# A nanobody against a Bacillota acyl carrier protein

The binder covers a mostly helical surface of an acyl carrier protein from Bacillota, where exposed hydrophobic side chains lie between acidic ones. It is a 125-residue nanobody (VHH). Every structure and binding outcome described here is computed, and none is measured.

Target sequence: MNFEEKIISIIKNNTEGKNKDVTISTDIRKDLGIDSFDSLMVITALEDEFSIYIPDTDFEGINTVSDIIRLLLEKYPDLGEKSYD

Starting nanobody: QVQLQESGGGLVQAGGSLRLSCAASGRIDDDNTIGWFRQAPGKEREFVAAIRWGDGRAKYVDSVKGRFTISRDNSKNTVYLEMNSLKPEDTAVYYCGAPKSERYFRFRAEAIDYWGQGTQVTVSS

Modelled complex:
Amino acid sequence: MNFEEKIISIIKNNTEGKNKDVTISTDIRKDLGIDSFDSLMVITALEDEFSIYIPDTDFEGINTVSDIIRLLLEKYPDLGEKSYD
Amino acid sequence: QVQLQESGGGLVQAGGSLRLSCAASGRIDDDNTIGWFRQAPGKEREFVAAIRWGDGRAKYVDSVKGRFTISRDNSKNTVYLEMNSLKPEDTAVYYCGAPKSERYFRFRAEAIDYWGQGTQVTVSS
């Protein structure tokens, strides 16, 4: 799967979004109903999957899946060039 | 800085219960999170449960949901892990841990700055 598909998969597996349509425009809090404490589960899973660190100040500005994608590709452009399981 | 000390471990039969305590010395702010982690022989230290100090909101790894309960007592500056329906797979050294107070919690051991000494939990079949 590509990078966007992998991000969506991680979010679905670490939220109650498994049975929902998750897209790049999905708002993590408003559409998936998780609070800032719950979002730390998603952030942890992203850091673990990609072996990266997401500073606290960066994820405070994250609202949508596209925000996550943009943030990660700005700091780690090579992630967008890989294929994922 | 916070210092953490675990207690309450021991040997118990499968299906049994234990209550672990994590006594903290020093100030714990409302937005701070304290977590329980465990390490089985030959395995990495892994997340078990976490609690946000100010409101008691909790998170658990899937394998312990419905069996373990994390709680805190502000007056004793202590976090508890009530473990029910214990399985041999729960055998591990249990640690409580916290990041530095200015950092957000992460649900992995590598992100923890302060650890207790650990308490052994052994579940016999």

Numbering is sequential along each chain and follows no antibody scheme. The target's F37, L40, M41, I43 and T44 form the largely nonpolar middle of the site, with D35 and D38 at one edge and E47, D48 and D56 at others. Each step mutates the nanobody and is compared with the baseline, the best design so far.

## CDR3 and the CDR2 edge

Step 1 combines Y104→L and F107→Y in CDR3, and the pair is predicted to diminish binding. In the baseline, Y104 lies against the target's L40, D56, F59 and E60, hydrogen bonding to E60 and, through its backbone, to D56. F107 covers the target's F37, L40, M41 and T44. Leucine cannot make the side-chain hydrogen bond, and tyrosine brings a hydroxyl to a greasy patch. The variant has no reliable placement, and either mutation could be responsible.

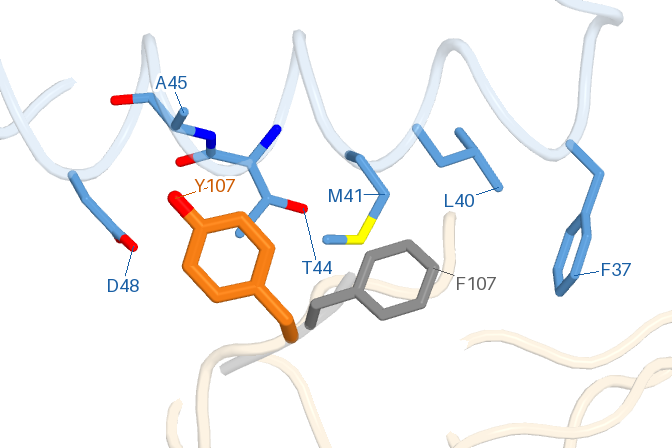
F107→Y is overlaid on the earlier pose near target F37, L40, M41 and T44, with the old side chain gray, the new one orange and target residues blue. Here and below, any dashes link polar atoms that lie close in one sampled model; the text goes by what most predictions agree on, which may be fewer bonds.

In step 2, S101→D in CDR3 gives a poorer predicted binder. The serine makes no lasting contact with the target, so no lost interaction explains why the complex becomes uncertain. Added negative charge near an acidic surface is one possible cause.

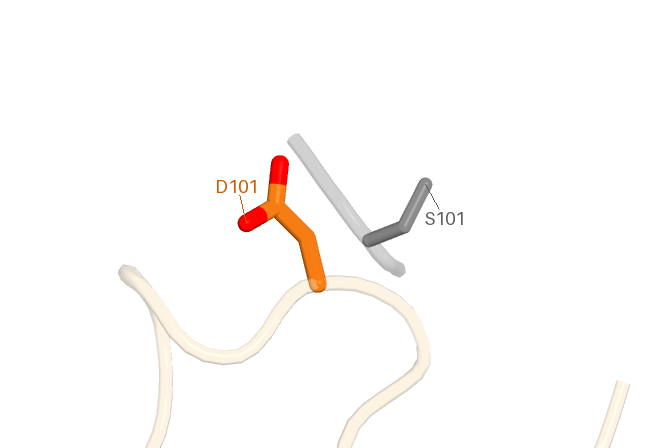
S101→D is shown, with no target residue near enough to draw.

Step 3, F105→M in CDR3, is expected to hurt. The phenylalanine only grazes the target's L40, yet with methionine the nanobody has no dependable position. The ring may help shape the loop.

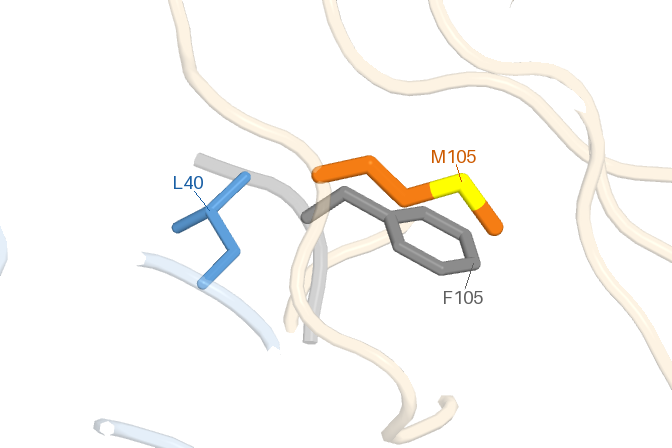
F105→M is shown beside target L40.

With K59→L in CDR2, step 4 is predicted to bind more weakly. The lysine rests on the target's F37, D38 and M41 and forms a salt bridge with D38. Leucine offers a hydrocarbon surface but no charge, which plausibly explains why no clear binding arrangement emerges.

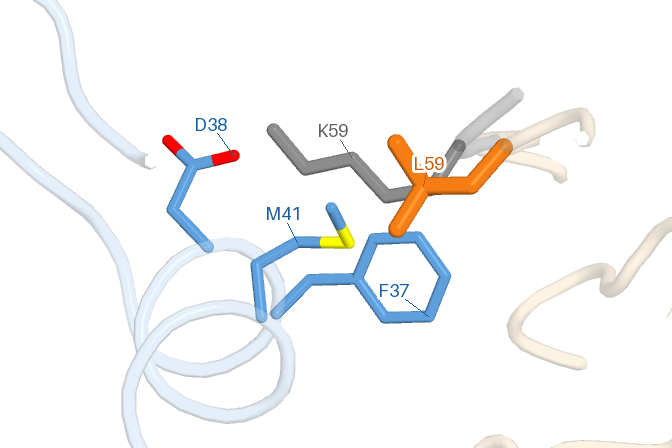
K59→L is shown with target F37, D38 and M41.

Step 5 tries F105→Y, and predicted binding is reduced. Tyrosine preserves the ring that brushes the target's L40, but the placement is again unreliable. An aromatic ring alone therefore seems insufficient, though so light a contact does not explain the sensitivity.

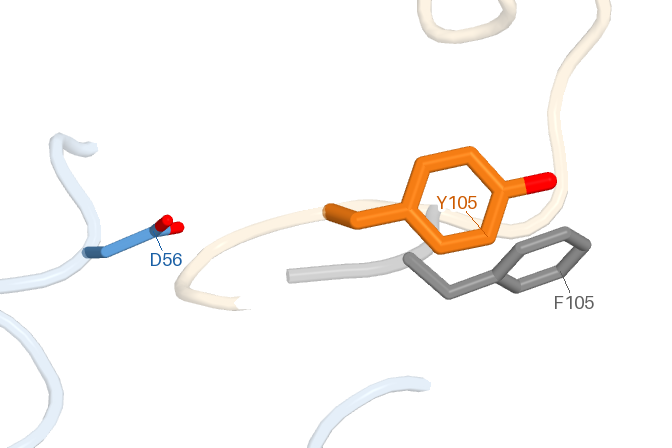
F105→Y is overlaid on the earlier pose near target D56.

F107→K, in step 6, is predicted to diminish binding. It replaces the ring over the target's F37, L40, M41 and T44 with a flexible, charged chain, and the complex is poorly defined. Although the target is acidic, this spot probably offers little to offset the cost of burying a charge.

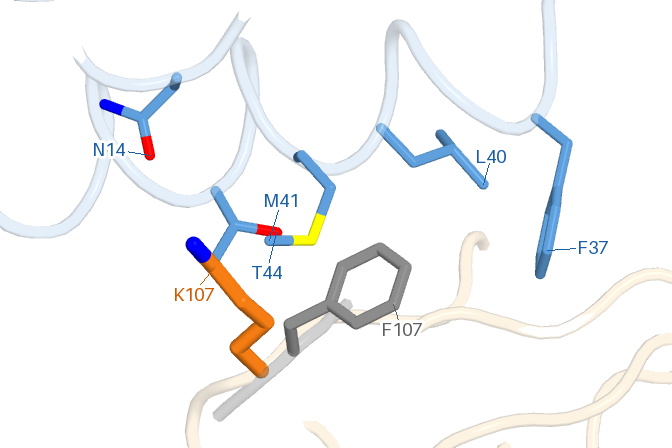
F107→K is overlaid on the earlier pose among target N14, F37, L40, M41 and T44.

## Contacts near F37 and D56

Step 7 makes T33→A in CDR1 and yields a poorer predicted binder. Both residues touch the target's F37, but the smaller alanine presumably covers less of the ring.

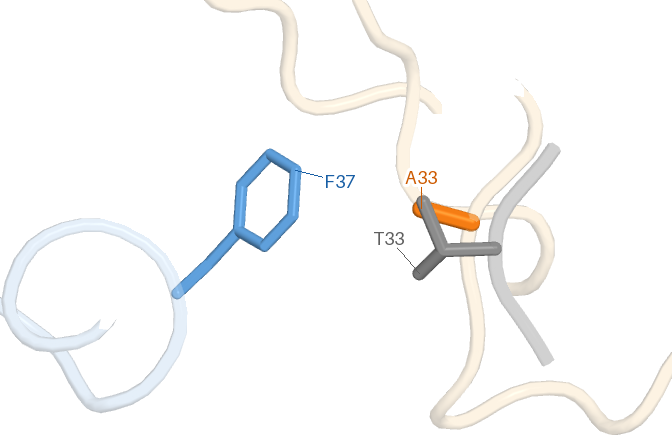
T33→A is shown against target F37.

In step 8, R103→Y in CDR3 is expected to hurt. The arginine only skims the target's D56, and the tyrosine variant cannot be placed with confidence. Losing a positive charge near acidic residues may matter even without a salt bridge.

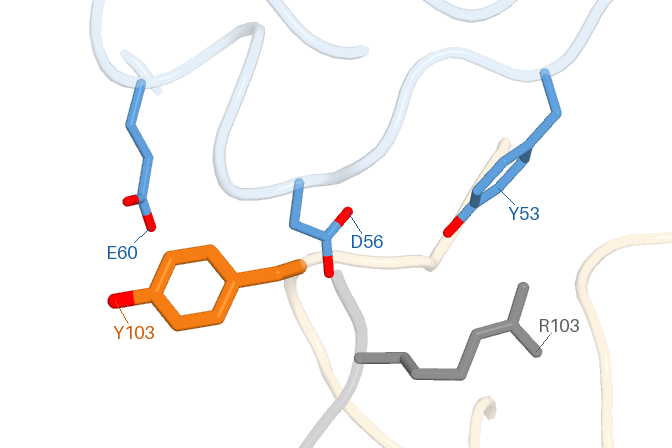
R103→Y is overlaid on the earlier pose near target Y53, D56 and E60.

Step 9, Y104→K, is predicted to boost binding and becomes the baseline. Lysine keeps the contacts with the target's L40 and D56, including the backbone hydrogen bond, while giving up those with F59 and E60. The gain despite this smaller footprint suggests that an amino group suits the acidic surroundings, although no salt bridge appears at this stage.

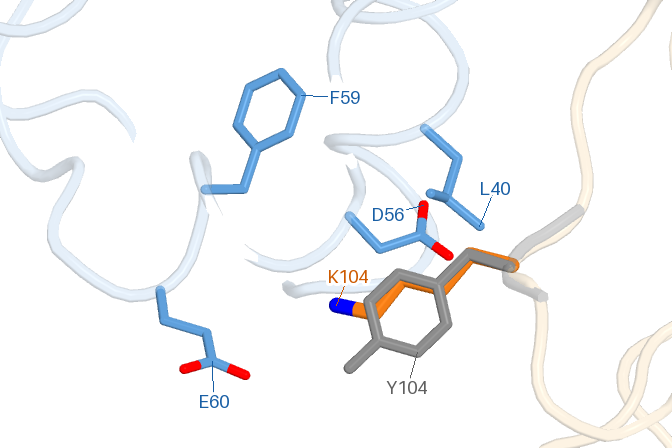
Y104→K is shown with target L40, D56, F59 and E60.

With K104→R in step 10, predicted binding is greatly reduced. The lysine's contacts with the target's L40 and D56 give way to an unresolved arrangement. Because arginine is also positive, charge cannot be the whole explanation for step 9. Its broad guanidinium group may fit less well than lysine's compact tip.

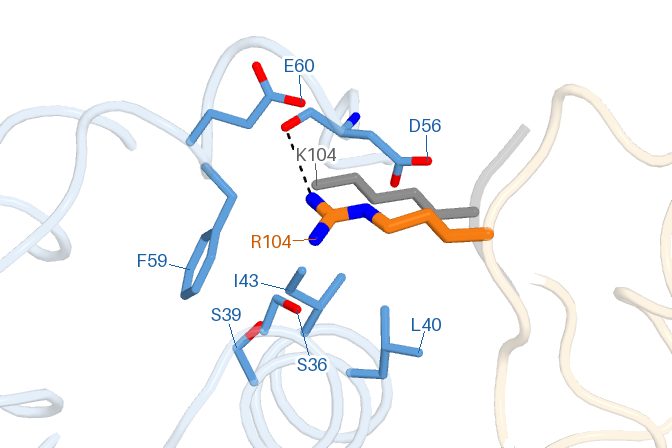
K104→R is shown among target residues including L40, D56, F59 and E60.

## CDR3 along the target helix

Step 11, F107→L, is predicted to bind more weakly. Leucine still meets the target's L40, M41 and T44, but loses F37 and the backbone hydrogen bond to T44. Nearby, the binder's K104 leaves L40, and its R106 no longer rests on I43 and T44. The phenyl ring appears both to span the patch and to seat its neighbours.

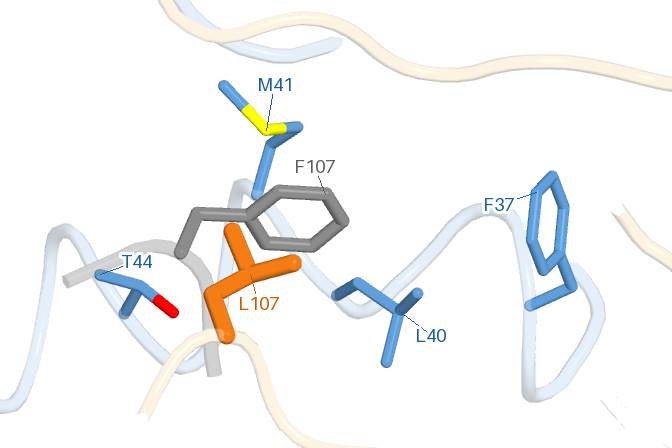
F107→L is shown over target F37, L40, M41 and T44.

In step 12, R108→L is predicted to diminish binding sharply. The arginine forms salt bridges with the target's E47 and D48, and without it no convincing complex emerges. Leucine cannot pair with carboxylates, so these bridges likely anchor this end of the interface.

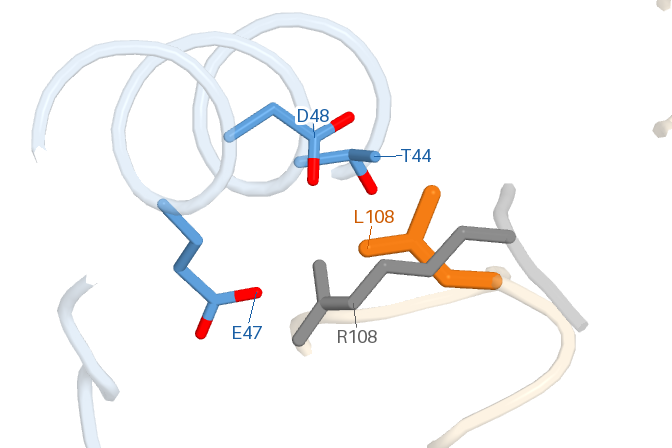
R108→L is overlaid on the earlier pose near target T44, E47 and D48.

## CDR1 and CDR2 around F37

Step 13 pairs R57→H in CDR2 with S101→D. Predicted binding is improved, and both mutations enter the baseline. Histidine stays against the target's F37 and trades arginine's salt bridges to D35 and D38 for a hydrogen bond to D38. Like the serine before it, D101 has no stable target contact.

Elsewhere, the binder's framework residue F47 reaches the target's M41, its K104 loses the packing on L40 and D56 and the backbone hydrogen bond, and its K65 approaches the target's like-charged K18. S101→D alone was unfavorable on an earlier baseline, which hints at a role for histidine, but R57→H is not tested alone.

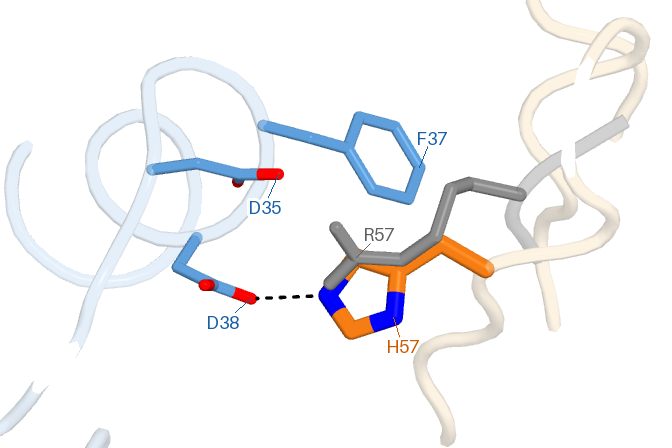
R57→H is shown with target D35, F37 and D38.

T33→I, in step 14, gives a better predicted binder and is carried forward. Isoleucine keeps threonine's branching and its contact with the target's F37 while offering more nonpolar surface. The binder's F105 now settles on L40 and its K65 moves away from K18, although its R106 loses a salt bridge to D56. Together with step 7, this suggests that hydrophobic bulk is useful here.

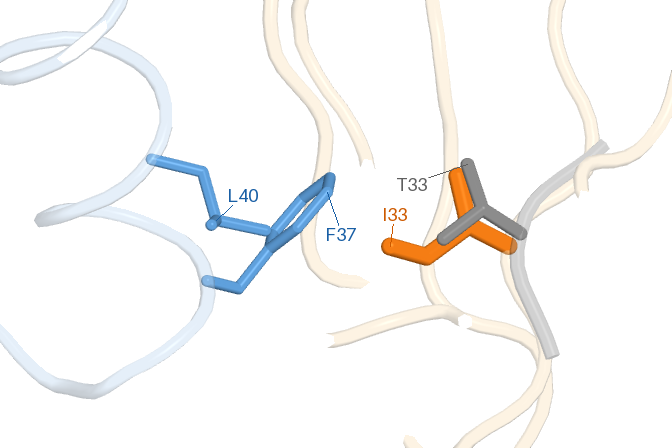
T33→I is shown near target F37 and L40.

Step 15, I33→P, is expected to hurt. Proline still touches the target's F37, as the binder's F105 now does too, but the binder's K59 stops packing against D38. Proline's shorter reach and constrained backbone may make it a poorer partner for the ring.

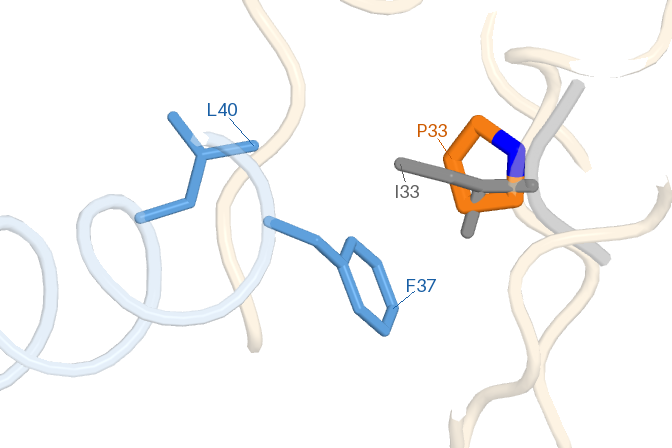
I33→P is shown near target F37 and L40.

Step 16 combines H57→R with K104→R and is predicted to bind more weakly. R57 regains its salt bridges to the target's D35 and D38, but the binder's D55 comes close to the like-charged D35. K104, which in this baseline forms a salt bridge with the target's D56, becomes an arginine that scarcely reaches it. Step 10 makes K104→R a likely contributor, though the effects cannot be separated here.

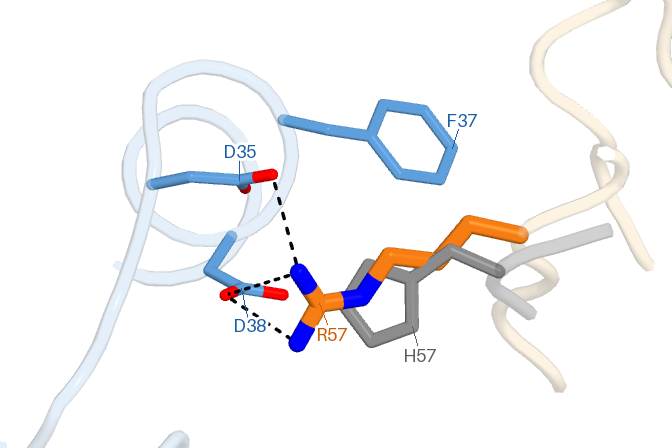
H57→R is shown with target D35, F37 and D38.

## The assembled interface

The best design is that of step 14, carrying T33→I, R57→H, S101→D and Y104→K. It is predicted to bind far more tightly than the starting nanobody, and its interface is modelled with confidence.

Final nanobody: QVQLQESGGGLVQAGGSLRLSCAASGRIDDDNIIGWFRQAPGKEREFVAAIRWGDGHAKYVDSVKGRFTISRDNSKNTVYLEMNSLKPEDTAVYYCGAPKDERKFRFRAEAIDYWGQGTQVTVSS

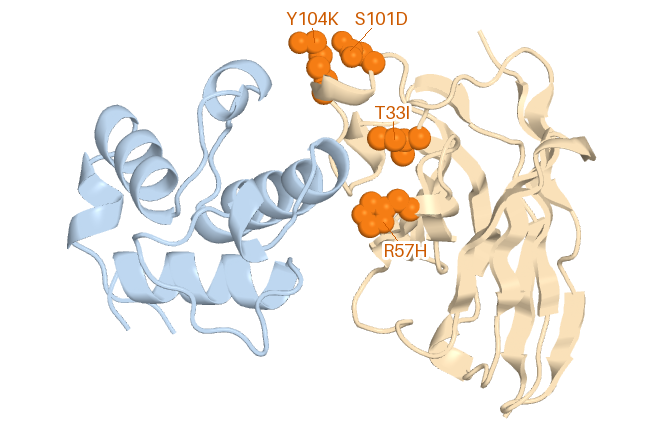
The whole final complex shows the target in pale blue and the binder in pale orange, with side chains that differ from the start as orange spheres.

## What the target wants

The predictions favor hydrophobic cover over the middle of the site. On the binder, this means phenylalanine at 107 spanning the target's F37, L40, M41 and T44, isoleucine at 33 against F37, and phenylalanine at 105 beside L40. Framework F47 adds contact with M41.

Around that core, they favor positive side chains facing the target's acids: R108 for E47 and D48, K59 for D38, and K104 for D56. The binder's R52 and R106 also pair with D35 and E47, respectively, though neither is varied. Histidine at 57, hydrogen bonded to D38, is favored as tested, in combination with D101.

The predictions argue against leucine in place of K59 or R108, lysine or leucine at 107, alanine or proline at 33, and tyrosine at 103. Even conservative swaps, such as tyrosine at 105 or arginine at 104, reduce predicted binding, so shape appears to matter alongside charge and hydrophobicity.